# Editing a minibinder against a LuxR family transcriptional regulator

Target, a LuxR family transcriptional regulator: MNFLFISDNYYLCQGVSSSLTSTHLIRDDADIHDLDGVDQAMDFIIAIEQDKLRNKTIRQVKKVKRDYIVLMHEIEANRAVRIDNIIYSSMHFTAHPFQQLMRFYRALRTHSFTRREYDVLKLFHLENHEIAKKLQLSQKTTSTYRVRILEKLNMRSKNILAMTRVKSAIVD

Starting binder: MDIYEQFASKLSPKNRKEFKKEFKKFLKSKGLSFESKEYDKFQSFLDIYEFIYKFYQKHGAKWPYD

A model of the two together, with the target as the first chain:
Amino acid sequence: MNFLFISDNYYLCQGVSSSLTSTHLIRDDADIHDLDGVDQAMDFIIAIEQDKLRNKTIRQVKKVKRDYIVLMHEIEANRAVRIDNIIYSSMHFTAHPFQQLMRFYRALRTHSFTRREYDVLKLFHLENHEIAKKLQLSQKTTSTYRVRILEKLNMRSKNILAMTRVKSAIVD
Amino acid sequence: MDIYEQFASKLSPKNRKEFKKEFKKFLKSKGLSFESKEYDKFQSFLDIYEFIYKFYQKHGAKWPYD
């Protein structure tokens, strides 16, 4: 079980390095392109703070990997979920739950979003009433879809910044 | 398919009976109910997967995700 930990956080990279976990620090686009030379047998964990770097890195990884793990601050501590072969996991976990994730991620139950849930997720950067207007739904119906997405992802927060970051990581 | 059925379906009939008993005991120790399927709401709670893995090892069952 060999992992590549891909992050823009130098101290996280230092902290996770081990015989089973290699690290790749992302500072700019050149570091993203260097991922093309990495051993594709490795399992990728993406833990990037900066939205633009995370988006670009995910796009690059998608070219060569059908599955990978994304760590996000927006997800409740020690939680992970597989949606369409991608694992979305919390950035906030203690050592034991992280070891459990690395051992058991292949066994995680797979979920999916419905078409309507994807429609709402693509607009997560907007306020509820704006989403409702664009999709020609009631505000109550829109809020129900938003809650279902938040529950599936184990999200901590409904604030607009968190929702925008989630949209960027999953659908952009 | 919920996490219980996912793993119970891969066990022999004898091991399935024992798995159900031990799984219920594990859930009770965590304050969760088997009948209400509360454990499935916590599909991201990795202690359940660790319990199941240890059950497979104890009973010589092949772990299906290696």

Every structure and binding change here is a computational model's prediction, not a measurement.

## Helix 3 and the loop after it

What does S44D do in the binder's helix 3?

Prediction: Computed binding goes up, and this candidate becomes the running best. S44 grazes target N78 and R79, while D44 holds no steady contact, so the contacts don't explain the gain.

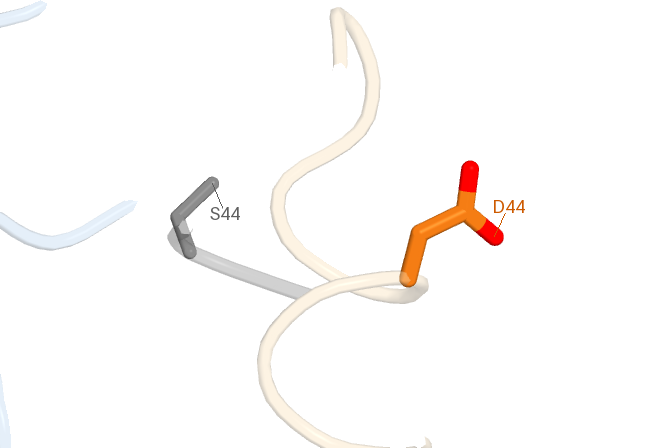
S44D, with the old binder overlaid on the new pose and no target residue near enough to draw (close-ups show old side chains gray, new ones orange and target residues blue). Only one of the repeated predictions is pictured each time, with dashes for its possible hydrogen bonds; the text follows the consensus of the predictions, so the two can differ.

What about F45S, in the adjoining loop?

Prediction: It ranks better and joins S44D in the running best. F45 has no steady contact, and S45 only brushes target N78 and R79. Elsewhere, binder Q6 loses its hydrogen bond to target A107, but I3 gains packing on target R109, and D40 and K41 gain backbone hydrogen bonds to target R109 and R79. The smaller residue may let helix 3 settle against these arginines.

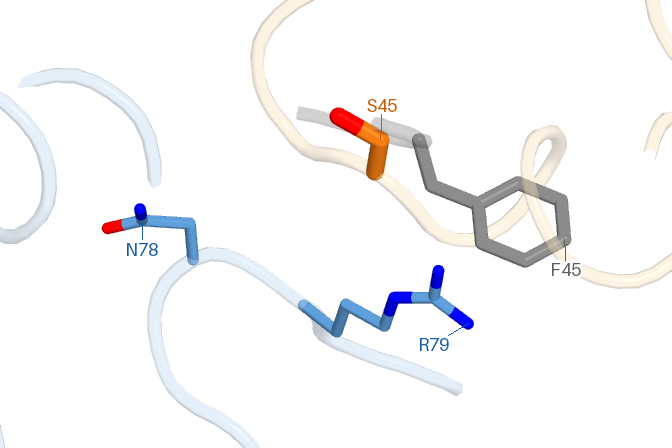
F45S near target N78 and R79, with the old binder overlaid on the new pose.

## The binder's ends and helix 3

How does Y65W, in the C-terminal loop, fare?

Prediction: Computed binding holds level, so Y65 stays. Tryptophan keeps the packing on target R106 and A107 and adds a hydrogen bond to the R106 backbone, to no evident benefit.

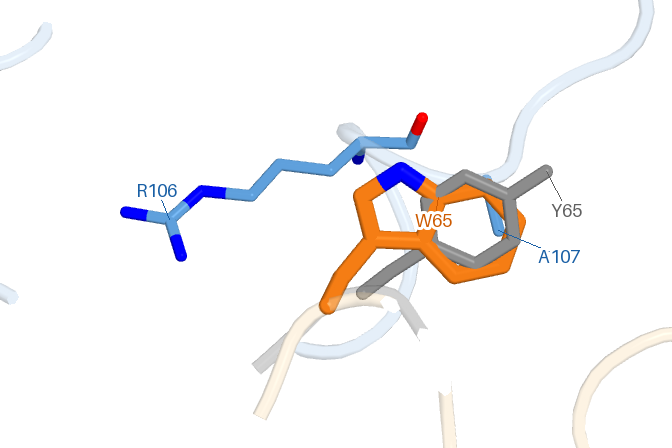
Y65W beside target R106 and A107.

What follows from K41R in helix 3?

Prediction: The rank is about the same, and the edit is dropped. Arginine loses lysine's salt bridge to target E76 and its packing on target R79, suggesting that neither is essential. Both residues put positive charge near R79.

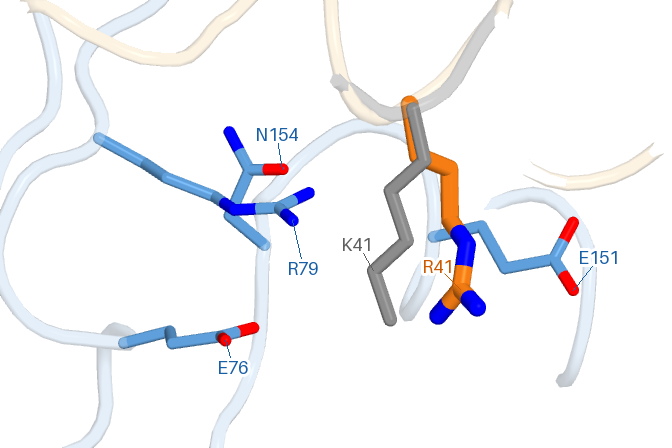
K41R with target E76, R79, E151 and N154.

What happens with I3V + F42W + Y65A + D66G?

Prediction: The candidate ranks worse and is set aside. Binder V3 still packs on target R109, W42 stays marginal at target R79, and G66 just reaches target R106. A65 still meets target R106 and A107 with far less surface than tyrosine, a possible cost that this combination cannot isolate.

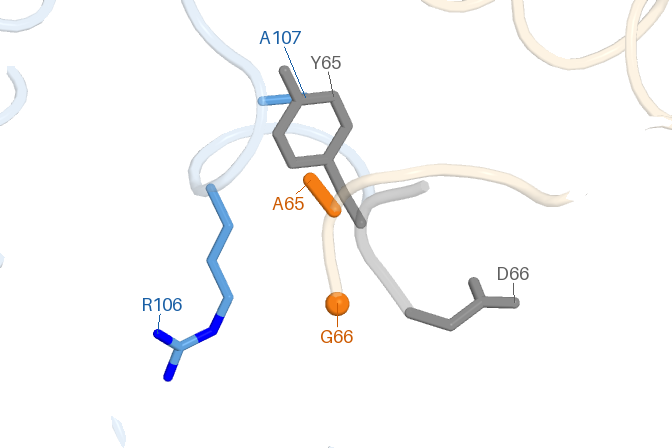
Y65A and D66G near target R106 and A107.

What does D44A do?

Prediction: Computed binding barely moves, so D44 stays. In the running best, D44 now forms a salt bridge with target R109, hydrogen-bonds to target N154 and packs on target V81 and N154. Alanine gives these up, packs on target R79 and keeps the backbone-to-backbone hydrogen bond with target A80. That bond may matter more than the side chain, or new hydrogen bonds from binder M1 and Q6 may compensate.

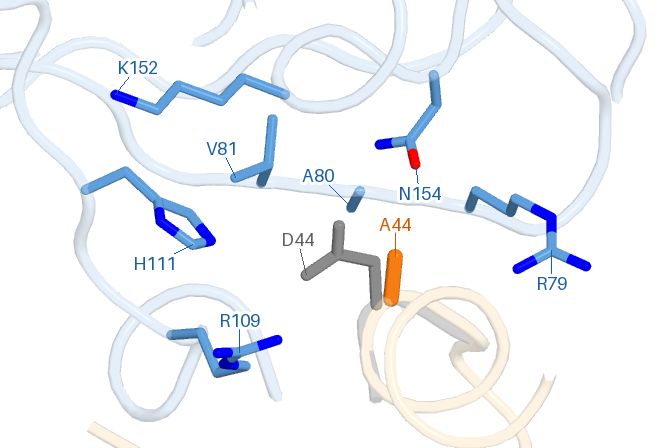
D44A among target R79, A80, V81, R109 and N154.

And M1Y, at the N-terminus?

Prediction: It ranks about level and is not kept. Tyrosine packs on target R109, which methionine only skims, while binder D44 loses its packing on target V81.

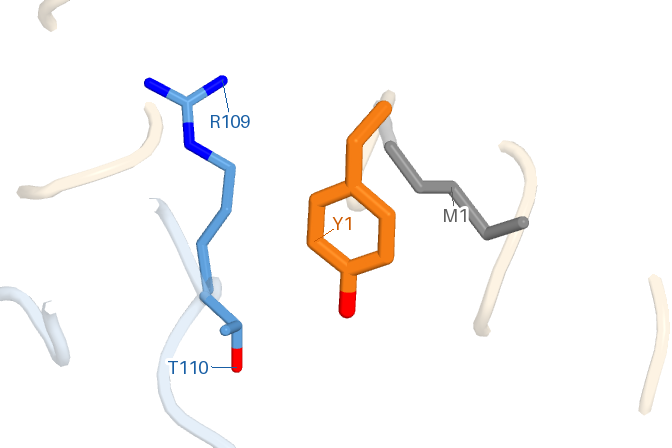
M1Y near target R109 and T110.

## Helix 4 and the target's helical face

How does Y53K in helix 4 compare?

Prediction: The edit is predicted to impair binding, so Y53 stays. Tyrosine hydrogen-bonds to target R103 and packs on both R103 and F104. Lysine keeps only the F104 packing and brings positive charge near R103. The lost contacts and the repulsion probably both contribute.

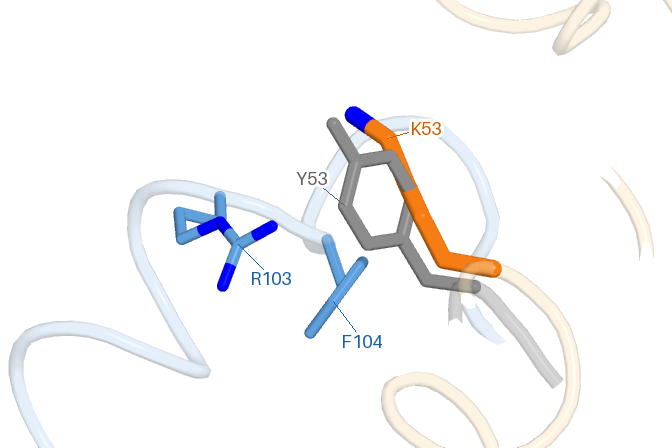
Y53K facing target R103 and F104.

What about Y49W, a turn earlier?

Prediction: Computed binding goes down sharply, and the edit is rejected. Both rings pack on target F104, A107 and L108, but tryptophan loses tyrosine's hydrogen bond to the target R109 backbone. Binder I3 and D44 also lose contacts, so the bulkier ring may be unsettling the surrounding interface.

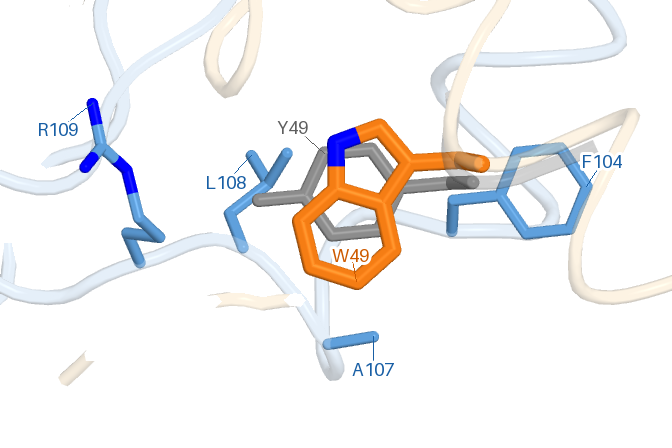
Y49W with target F104, A107, L108 and R109.

Where does K41L + Y49L + E50D + Y65E land?

Prediction: It ranks far worse and is discarded. Binder L41 loses its contacts with target E76 and R79. L49 keeps the hydrophobic packing without the hydrogen bond. The shorter D50 still bonds to target Q100 but no longer to H96, and E65 replaces the ring against target R106 and A107. No single edit can be blamed.

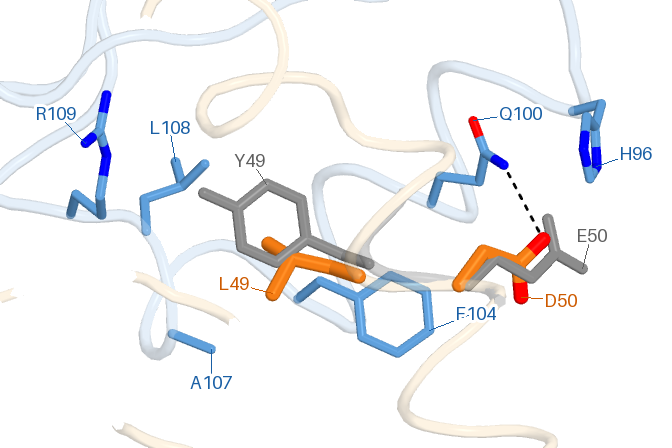
Y49L and E50D with target H96, Q100, F104, A107, L108 and R109.

## Around the target's arginines

What does Q43R do in helix 3?

Prediction: The candidate is predicted to bind worse, so Q43 stays. Glutamine packs on target R109, whereas arginine sets a like charge beside it. Binder D40 also loses its salt bridge and backbone hydrogen bond to R109, consistent with repulsion disturbing this cluster.

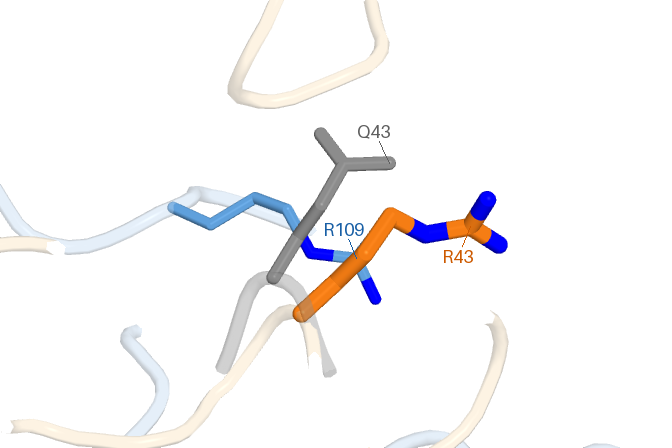
Q43R beside target R109.

What comes of Q6F + D40N + K41G + Y53L?

Prediction: Computed binding goes down steeply, and none of the edits is kept. Binder F6, N40 and G41 have no steady target contacts. Both D40 and D44 salt bridges to target R109 disappear, and L53 keeps target F104 but loses R103. A new salt bridge from binder D66 to R103 apparently cannot offset these losses.

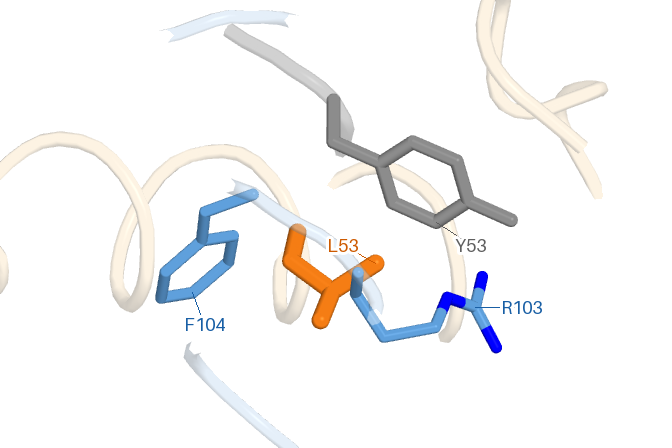
Y53L with target R103 and F104.

How does K41P fare?

Prediction: The rank is essentially unchanged, so K41 stays. Proline keeps the backbone hydrogen bond to target R79 and sheds both the salt bridge to target E76 and the like charge near R79. Those effects may cancel.

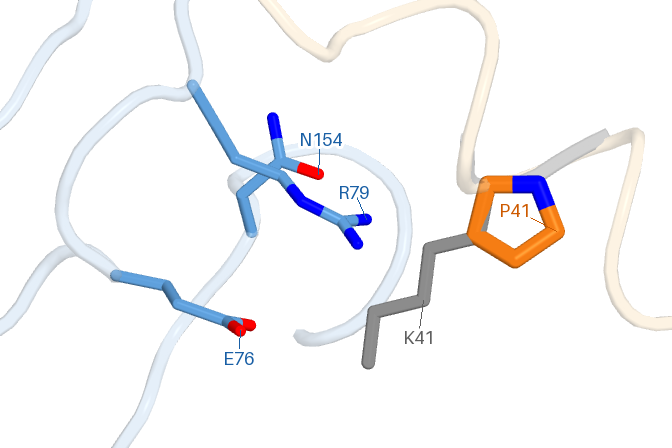
K41P near target E76, R79 and N154.

What about I3V + Q6K + K41E + Y49L?

Prediction: This set is predicted to improve binding and becomes the running best. Binder V3 keeps the packing on target R109, and K6 stays marginal at target A107. E41 packs on target R79, replacing a like charge with an opposite one, though no salt bridge appears. L49 still packs on target F104, A107 and L108, so tyrosine's hydrogen bond is dispensable here. Binder D44 also gains a hydrogen bond to target H111.

Charge relief is a plausible explanation, but no edit is isolated. I3V and Y49L each appear in an earlier losing candidate, so context matters.

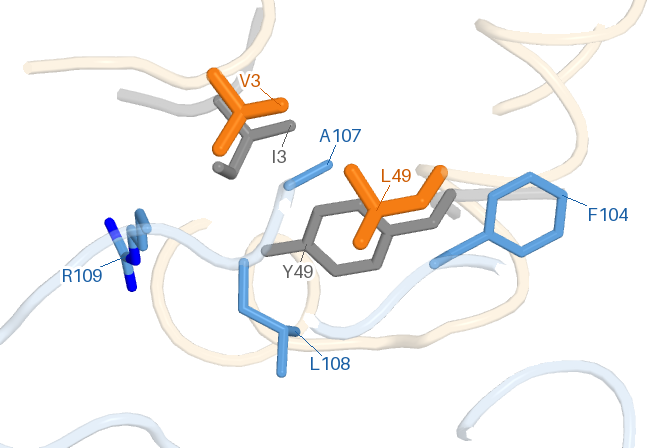
Y49L and I3V with target F104, A107, L108 and R109.

## Across the binding face

What happens with F7Y + K37E + E41P + Y65F?

Prediction: It ranks worse and is dropped. Binder positions 7 and 37 remain peripheral, and F65 packs as tyrosine does. P41 trades packing on target R79 for a backbone hydrogen bond to target R109, while binder V3 and D40 lose their hold on R109. This rearrangement may be the cost.

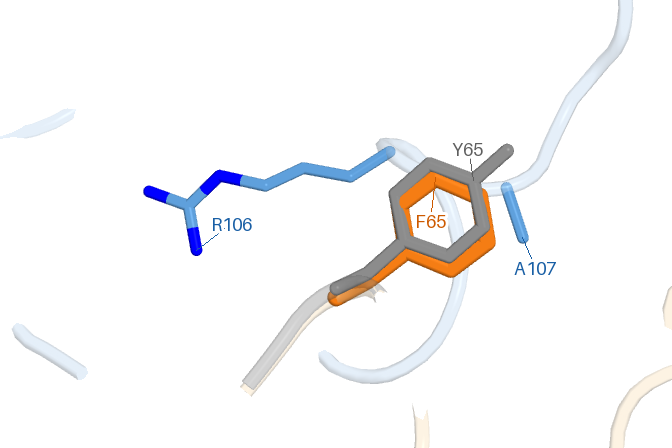
Y65F against target R106 and A107.

How does Q43N + S45M + D47N + Y53H compare?

Prediction: Computed binding goes down, leaving the running best unchanged. The pose shifts: binder N43 packs on target R79 instead of R109, M45 grazes target L108, and D44 loses its backbone bond to target A80. N47 still bonds to target Q100, but H53 loses target R103, as lysine and leucine do there. The cause could be shared.

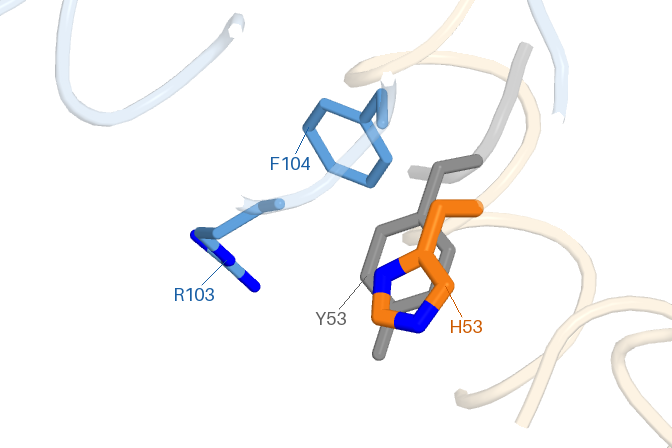
Y53H beside target R103 and F104.

What follows from K6R + F7R + L49F + Y53K?

Prediction: The candidate ranks far worse and is rejected. The model cannot place it reliably, so its contacts cannot be read. Y53K is unfavorable alone in an earlier design, and added positive charge may suit this arginine-rich surface poorly.

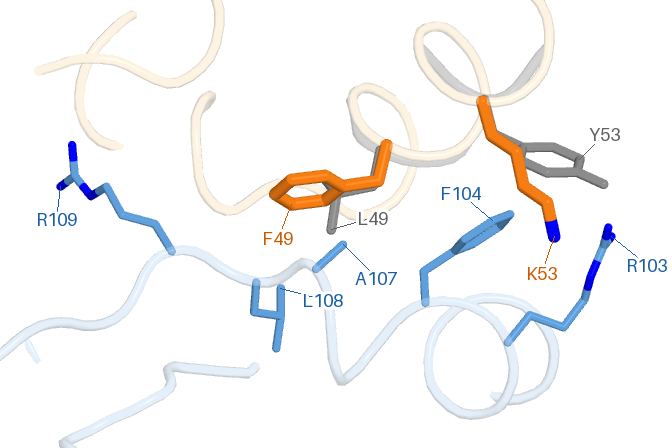
L49F and Y53K with target R103, F104, A107, L108 and R109.

What does D40E do in helix 3?

Prediction: Computed binding stays about level, and D40 remains. The longer acid keeps both the salt bridge and the backbone hydrogen bond to target R109, although binder V3 loses its packing there.

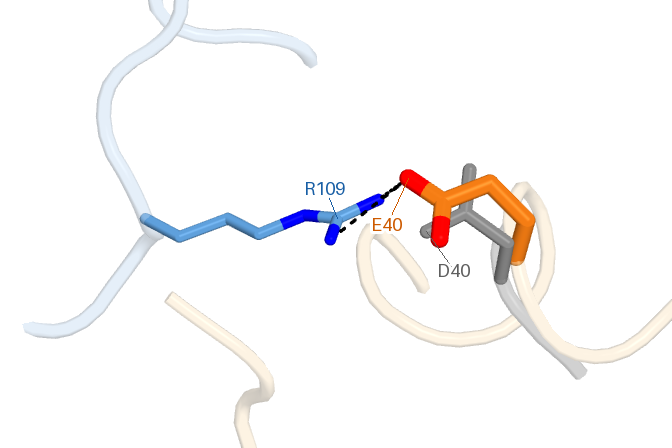
D40E beside target R109.

## What the target wants

The overall best carries I3V + Q6K + K41E + S44D + F45S + Y49L. It is predicted to bind far better than the start, with a confidently modelled interface.

Final binder: MDVYEKFASKLSPKNRKEFKKEFKKFLKSKGLSFESKEYDEFQDSLDILEFIYKFYQKHGAKWPYD

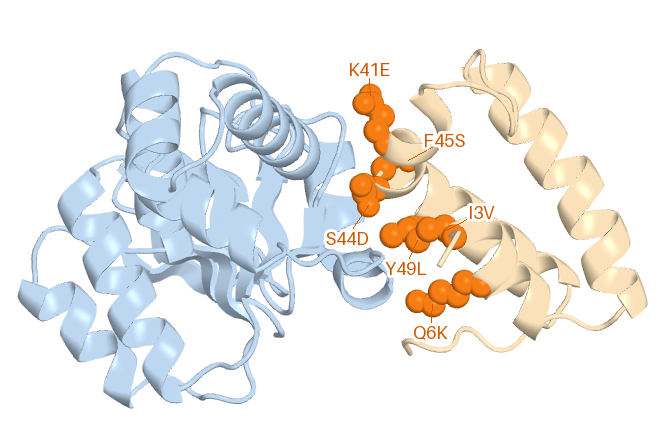
The final complex, with the target pale blue, the binder pale orange and side chains that differ from the start as orange spheres.

On helix 4, the predictions favor hydrophobic packing beside polar contacts. Binder L46 packs on target A80, Q100 and L101, and L49 on target F104, A107 and L108. Binder D47 and E50 hydrogen-bond to target Q100, with E50 also reaching H96, while Y53 engages target R103 and F104. Binder W63 and Y65 extend the packing to target R106 and A107, and position 65 accepts tyrosine or tryptophan.

On helix 3, they favor an acid at binder position 40 and neutral Q43 against target R109, a backbone bond from position 44 to target A80, and serine over phenylalanine just beyond, at 45. Position 41 tolerates varied side chains, and 44 accepts aspartate or alanine.

The predictions argue against positive charge at binder positions 43 and 53, tryptophan at 49, and changes that pull position 40 away from target R109.